Student: The target is regulatory protein RecX from Chlorobium phaeobacteroides: MADTDDKKAFDLAIRLLGEREHSRKEIITKLERRKFSEAAIDKTLERLDQLGLIDDRSFAEHFVGSRSRKKPSGKYKLRYELFQKGISETIIDEILSDYDSSAHCLDAAMKKFPFLKGDDHYKRKKLYAFLANRGFDSHSIRETLDQIFRS

The starting nanobody, numbered sequentially, is: QVQLQESGGGLVQPGGSLRLSCAASGFDLSQFMMSWVRQAPGEGREWVSSIVGPDSETYYADSVKGRFTIARDNVKNTLYLLMDSLKSDDTAVYYCARFDPKSGSYSWGQGTQVTVSS

Structure prediction before any mutation:
């Protein structure tokens, strides 16, 4: 009967992975929400590892890539979100070391800029706040604003 | 280059049967979790079935248990979905998918339409 609970936990994990990629923590969290025991969860993770069905580095790479296409964000926000997904600081640091903050900051700004109203001083202030909320660093933001609002 | 080509879809009456095929090239499908995923009009993707590991363990969504069978032929490098007792709710585009986190998560075929209509 322990085998039945272990099989149900693994069945759910396969279903989750069949729908989309998951981080290790996402699997743990979803199995915990279904009240599976720590032992059943541990066995499930061991099997997923052995089968190569979870890989937090690949998850993080795909997360950052998808975010960059849909809603360009800065390193502060990406780091927080990856950390919440359970990705190790080592992996986060490696992935974000190649992240082109300036290019993504400009992309986010160019998508927002057409919808801003007012004079250039007001627009610059609003765009700064928008980009800061997206997690961009102040250097990337100033660089982007200087490019858009050449004076 | 990884390629997946589905075939075998069509129009069928409720209670009927179909066999879907997915020819794989560029990789050995026996080395990966292989899945069937379907998408009905206006809906998100729904996982249907997977076959995993060297022992070919099979897994099914509750909605298809007892009616669908996933199988693979490692000599022909082909994945199958045998569908029996089809219902109108089974109407969807069916996709063959390879799951491997290290090669970009999912590789998809173009899909094959299954329509169950009275």
């Amino acid at each position: 009967m322990a085998d039945t609970d272990d099989k149900k936990a693994f069945d759910l994990a396969i279903r989750l992975l069949g729908e989309r990629e998951h981080s290790r923590k996402e699997i743990i969290t979803k199995l915990e929400r279904r009240k599976f025991s720590e032992a059943a969860i541990d066995k499930t993770l061991e099997r997923l590892d052995q089968l190569g069905l979870i890989d937090d580095r690949s998850f993080a790479e795909h997360f950052v890539g998808s975010r960059s296409r849909k809603k360009p964000s800065g390193k502060y926000k990406l780091r927080y979100e990856l950390f919440q997904k359970g990705i190790s600081e080592t992996i986060i640091d490696e992935i974000l070391s190649d992240y082109d903050s300036s290019a993504h900051c400009l992309d986010a700004a160019m998508k927002k800029f057409p919808f801003l109203k007012g004079d250039d001083h007001y627009k610059r202030k609003k765009l700064y706040a928008f980009l800061a909320n997206r997690g961009f660093d102040s250097h990337s933001i100033r660089e982007t604003l200087d490019q858009i609002f050449r004076s | 280059q990884v390629q997946l080509q589905e075939s075998g879809g069509g129009l069928v009456q409720p209670g009927g049967s179909l066999r879907l095929s997915c020819a794989a090239s560029g990789f050995d499908l026996s080395q990966f979790m292989m899945s069937w995923v379907r998408q009905a009009p206006g809906e998100g993707r729904e996982w249907v079935s997977s076959i995993v590991g060297p022992d070919s363990e099979t897994y099914y969504a509750d909605s298809v248990k007892g009616r669908f069978t996933i199988a693979r032929d490692n000599v022909k490098n082909t994945l199958y979905l045998l569908m029996d007792s089809l219902k109108s709710d089974d109407t969807a585009v069916y996709y063959c998918a390879r799951f491997d986190p290290k090669s970009g998560s999912y590789s998809w075929g173009q899909g094959t339409q299954v329509t169950v209509s009275s």

Tutor: All structures and binding effects here are computational predictions, not measurements.

Student: The first trial makes F99K and P101I in CDR3 of a nanobody with no reliable pose. Should they go into affinity maturation?

Tutor: No; they seem to undermine predicted binding. The variant has no reliable pose either, so contacts cannot explain why.

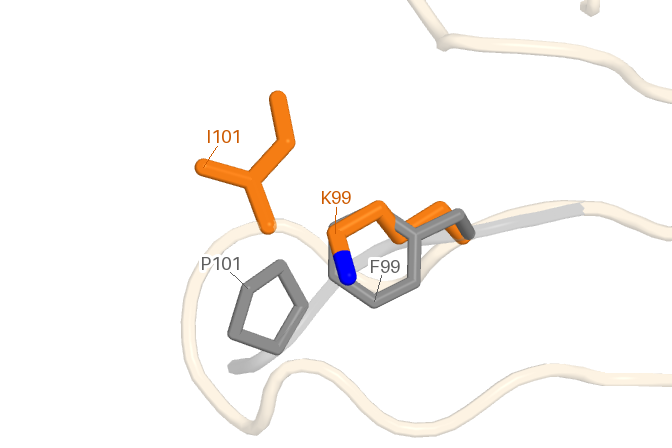
F99K and P101I, with the old binder overlaid on the new pose: old side chains are gray, new ones orange, and target residues (none close enough here) blue. These views use one predicted model apiece and draw its polar contacts as dashes; the discussion ignores those that don't recur across predictions.

Student: Is S56A in CDR2, with P101A and Y106H in CDR3, better than the start, worse, or the same?

Tutor: Far better in the predictions, so it becomes the baseline. Ala101 rests against target Leu53, while His106 hydrogen-bonds to the target's Leu17 backbone and meets its Arg20. Ala56 makes no steady contact. The CDR3 pair plausibly helps seat the loop, but no substitution is isolated.

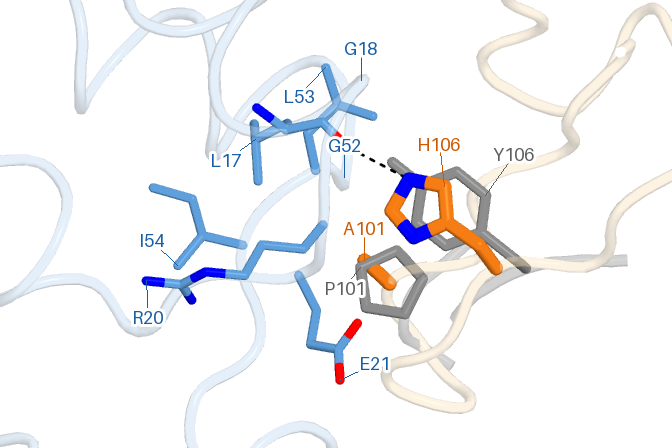
P101A and Y106H beside target Leu17, Arg20 and Leu53.

Student: Binder Met33 touches target Ile14, Leu17 and Leu53; Val52 touches target Leu51; Phe99 touches target Leu17, Glu21 and Leu53. Are M33I, V52W and F99L expected to weaken binding?

Tutor: Yes, binding is predicted to be far weaker, with no dependable pose. All three remain hydrophobic, suggesting that shape matters on this patch.

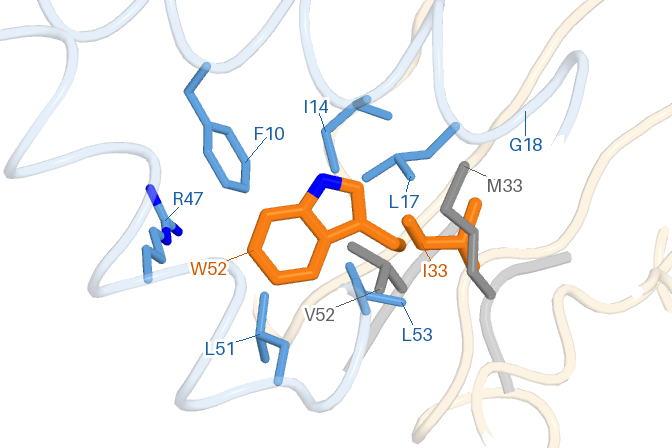
M33I and V52W near target Ile14, Leu17, Leu51 and Leu53.

Student: F99Y, A101Y and H106R change the CDR3 residues covering target Leu17, Arg20, Glu21 and Leu53. Keep or toss?

Tutor: Toss; predicted binding worsens greatly, and the placement becomes uncertain. Tyr101 may be too bulky, or Arg106 may repel target Arg20, but the effects cannot be separated.

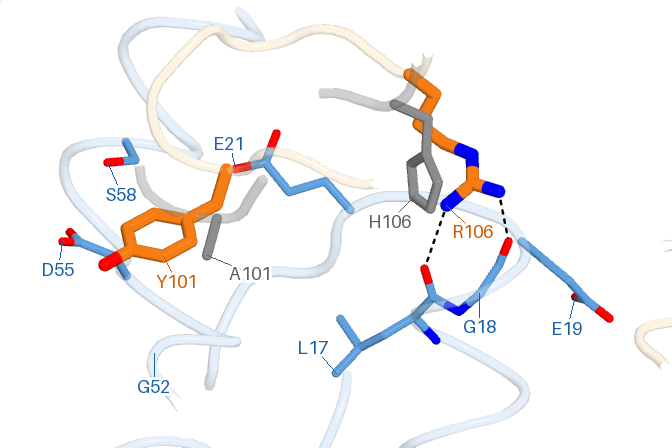
A101Y and H106R with target Leu17, Glu21, Asp55 and Ser58.

Student: Binder Tyr59 lies against target Phe10 and Ile14, while Ser103 grazes target Ser58 and His62. Are Y59M and S103H predicted to make a weaker or stronger partner?

Tutor: Weaker, the predictions suggest. Both replacements keep those neighbors. Target Gly18 gains a backbone hydrogen bond from binder His106 but loses contact with framework Trp47. Flexible methionine may match target Phe10 less well than an aromatic ring does.

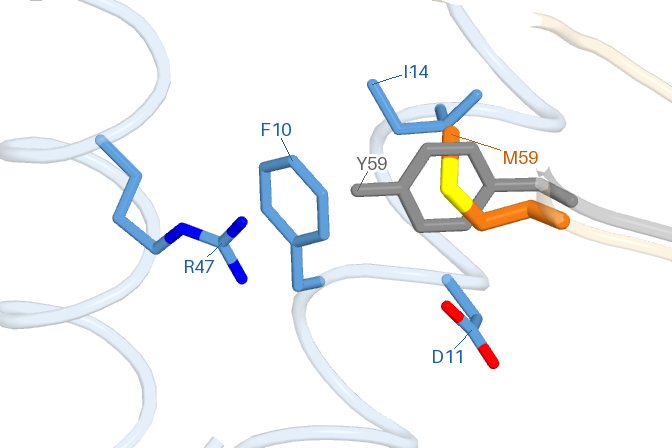
Y59M beside target Phe10, Asp11 and Ile14.

Student: F32Y changes a CDR1 residue without steady contact, and S103V changes that same grazing serine. Should they go into maturation?

Tutor: Optional; predicted binding seems unaffected, and the baseline stays. Tyr32 finds no steady partner and Val103 remains peripheral, which may explain the tolerance.

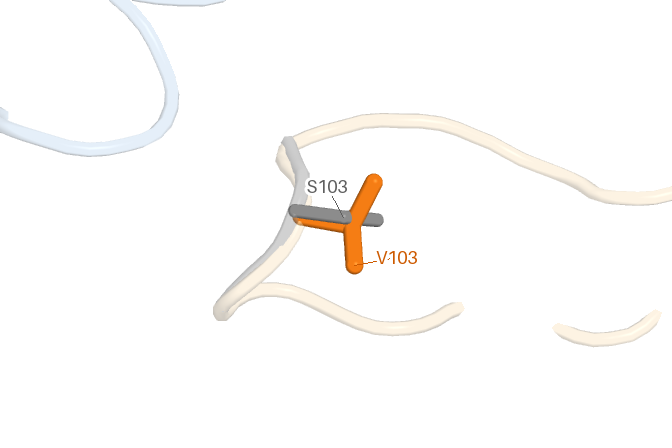
S103V, with no target residue close enough to draw.

Student: F99H and A101L replace two residues touching target Leu53. Is that better, worse, or the same?

Tutor: Far worse, as modelled. Yet His99 hydrogen-bonds to the target's Leu53 backbone, and Leu101 spreads across target Glu21, Leu53, Ile54 and Asp55. The backbone hydrogen bond to target Ser58 passes from binder Lys102 to Leu101. Perhaps the loop shifts unfavorably, or polar histidine is costly to bury. Extra contacts need not mean a better fit.

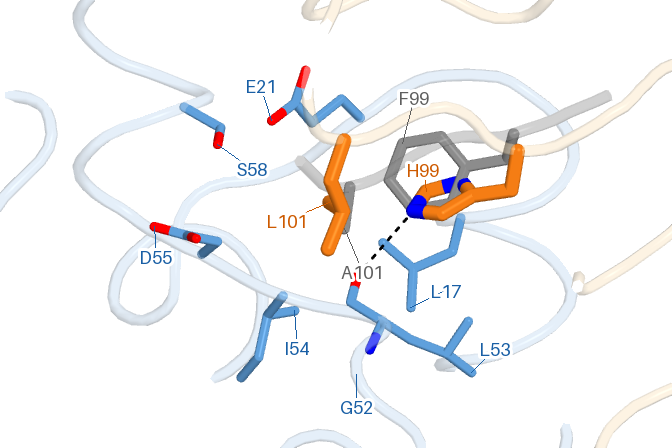
F99H and A101L among target Leu17, Glu21, Leu53 and Ser58.

Student: Binder Ser103 skims the target, and Gly104's backbone hydrogen-bonds to target His62. Is the variant with S103I and G104S expected to bind less well than the baseline?

Tutor: No; it is expected to bind slightly better, and it becomes the baseline. Ile103 stays peripheral, while Ser104 trades that bond for packing against target Glu21, Ser58, Phe59 and His62. A small side chain may fill spare room, though either substitution could be responsible.

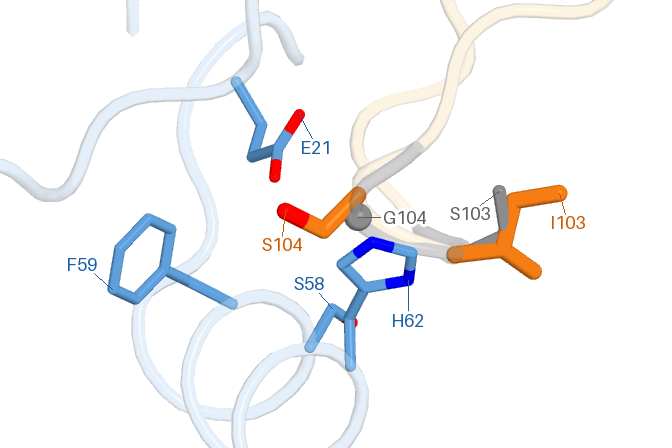
S103I and G104S near target Glu21, Ser58, Phe59 and His62.

Student: E57Y replaces the CDR2 glutamate salt-bridged to target Arg47, and H106A replaces the histidine bonded to target Leu17. Keep or toss?

Tutor: Toss; computed binding worsens sharply, and no trustworthy pose remains. Removing both the charge pair and the hydrogen bond probably costs the binder its polar anchors.

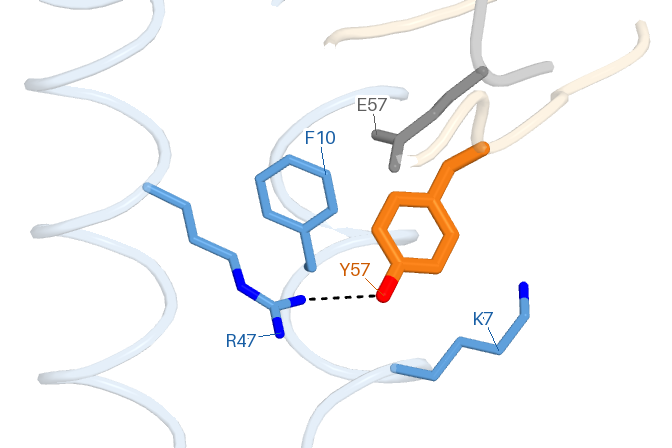
E57Y with target Lys7, Phe10 and Arg47.

Student: M33I alters CDR1 where it meets target Ile14, Leu17 and Leu53, and S104K alters the serine beside target His62. A weaker or stronger partner, as modelled?

Tutor: Much weaker, by prediction, and without a settled pose. Lysine may be too long, or isoleucine's branching near the backbone may fit poorly. Both variants carrying M33I fare badly, but neither isolates it.

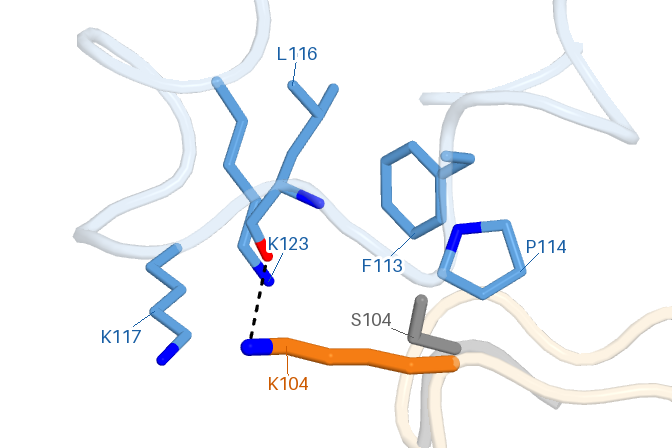
S104K, with the old binder overlaid on the new pose, near target Phe113, Pro114 and Lys117.

Student: Binder Lys102 bonds through its backbone to target Ser58, and His106 engages target Leu17 and Arg20. Should K102S and H106Q go forward?

Tutor: No; they seem to weaken modelled binding. Ser102 retains the backbone bond, and Gln106 bonds to the target backbone at Leu17 and Gly18 but no longer lies against Arg20. Histidine's ring may therefore offer something beyond hydrogen bonding, although losing lysine's charge could also matter.

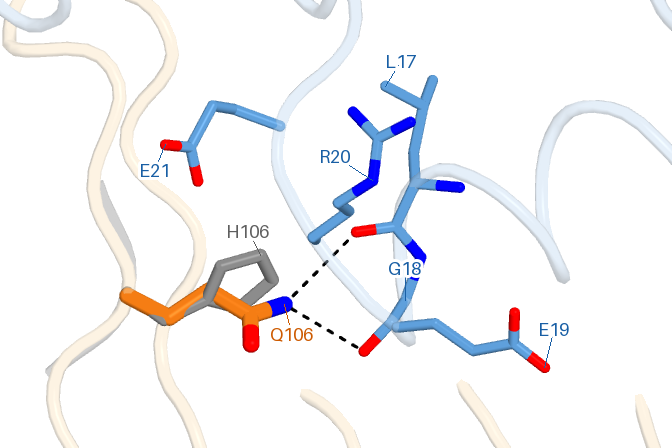
H106Q beside target Leu17, Gly18 and Arg20.

Student: Y59R changes the ring against target Phe10 and Ile14, and A101Q changes the methyl against target Leu53. Better, worse, or the same?

Tutor: Far worse in the predictions, with no convincing placement. Long polar side chains probably suit these hydrophobic surfaces poorly.

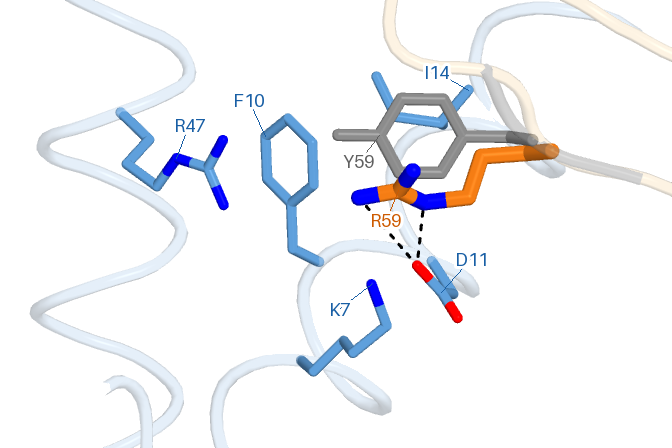
Y59R near target Phe10, Ile14 and Arg47.

Student: Binder Asp28 lacks steady contact, Phe99 covers target Leu17, Glu21 and Leu53, and Ile103 brushes target Ser58 and His62. Would one anticipate a drop in predicted binding from D28P, F99L and I103L?

Tutor: Yes, binding is predicted to be much weaker. Contacts at those positions are unchanged. Elsewhere, binder Val52 loses target Leu51, while Lys102 gains a salt bridge to target Asp55. The contacts do not explain so large a drop.

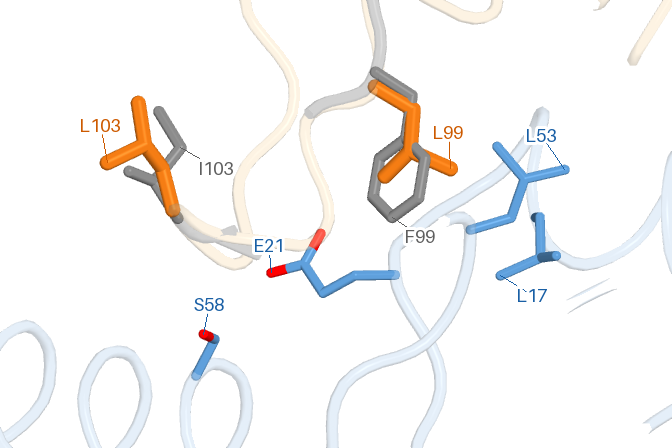
F99L and I103L with target Leu17, Glu21, Leu53 and Ser58.

Student: M33L and F99Y change two residues that share target Leu17 and Leu53. Keep or toss?

Tutor: Keep; predicted binding improves slightly, making this the baseline. Leu33 touches target Ile14 and Leu17, and Tyr99 touches target Leu17 and Glu21. Both lose target Leu53, so the gain has no obvious source, though keeping a hydrophobic chain and a six-membered ring may preserve the fit.

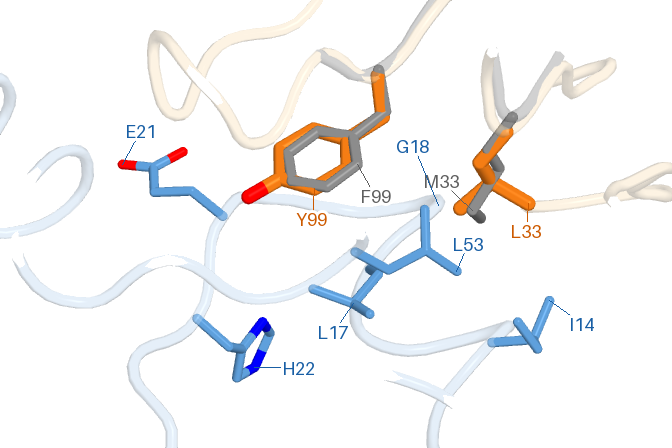
M33L and F99Y beside target Ile14, Leu17, Glu21 and Leu53.

Student: Binder Gly53 grazes target Leu51, Ser104 meets target Ser58 and His62, and His106 engages target Leu17, Gly18 and Arg20. Are G53Y, S104V and H106Y expected to make a weaker or stronger partner?

Tutor: Far weaker, it appears from the predictions, with no reliable pose. Each adds bulk, so crowding is plausible. The start also has Tyr106 and an uncertain pose, which hints that histidine matters there.

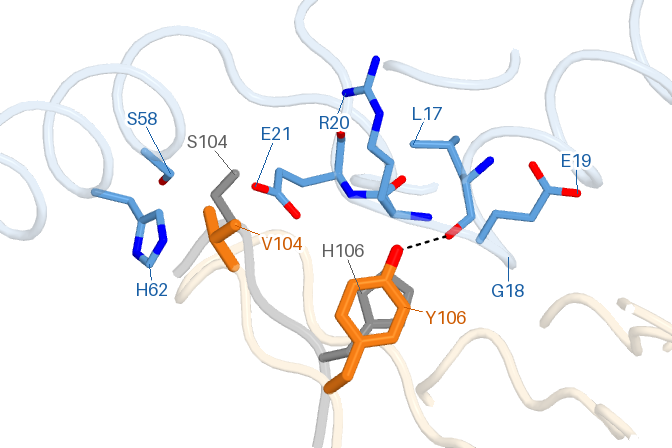
S104V and H106Y near target Leu17, Arg20, Ser58 and His62.

Student: Which design is best overall?

Tutor: The one carrying M33L, S56A, F99Y, P101A, S103I, G104S and Y106H: QVQLQESGGGLVQPGGSLRLSCAASGFDLSQFLMSWVRQAPGEGREWVSSIVGPDAETYYADSVKGRFTIARDNVKNTLYLLMDSLKSDDTAVYYCARYDAKISSHSWGQGTQVTVSS

It is predicted to bind far better than the start, with moderate confidence in its interface.

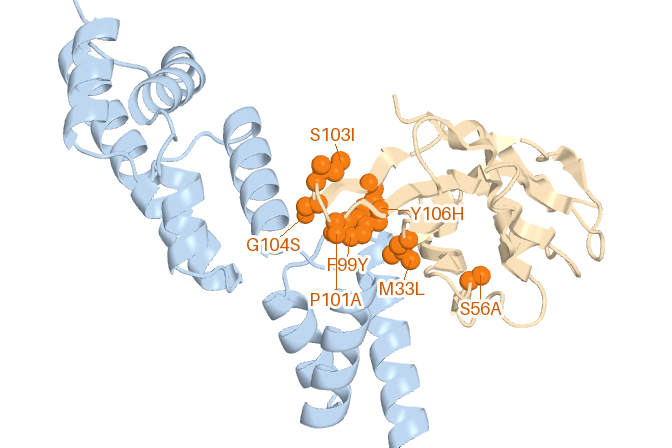
The final complex, with target pale blue, binder pale orange and substituted side chains as orange spheres.

Student: What does this target want from a binder?

Tutor: The predictions favor hydrophobic and aromatic cover for its helical face: binder Tyr59 on target Phe10 and Ile14, Leu33 on target Ile14 and Leu17, Trp47 on target Arg15 and Gly18, and tyrosine or phenylalanine at 99 on target Leu17 and Glu21.

They also favor polar anchors: binder Glu57 paired with target Arg47, His106 bonded to the target's Leu17 and Gly18 backbone, and Lys102's backbone bonded to target Ser58. Small residues complete the fit, with Ala101 against target Leu53 and Ile54, and Ser104 against target Ser58 and His62.

They disfavor enlarging binder Ala101 or Ser104, replacing Glu57, Tyr59 or His106, and placing isoleucine at 33 or leucine, histidine or lysine at 99. Because the substitutions come in groups, each preference remains an inference.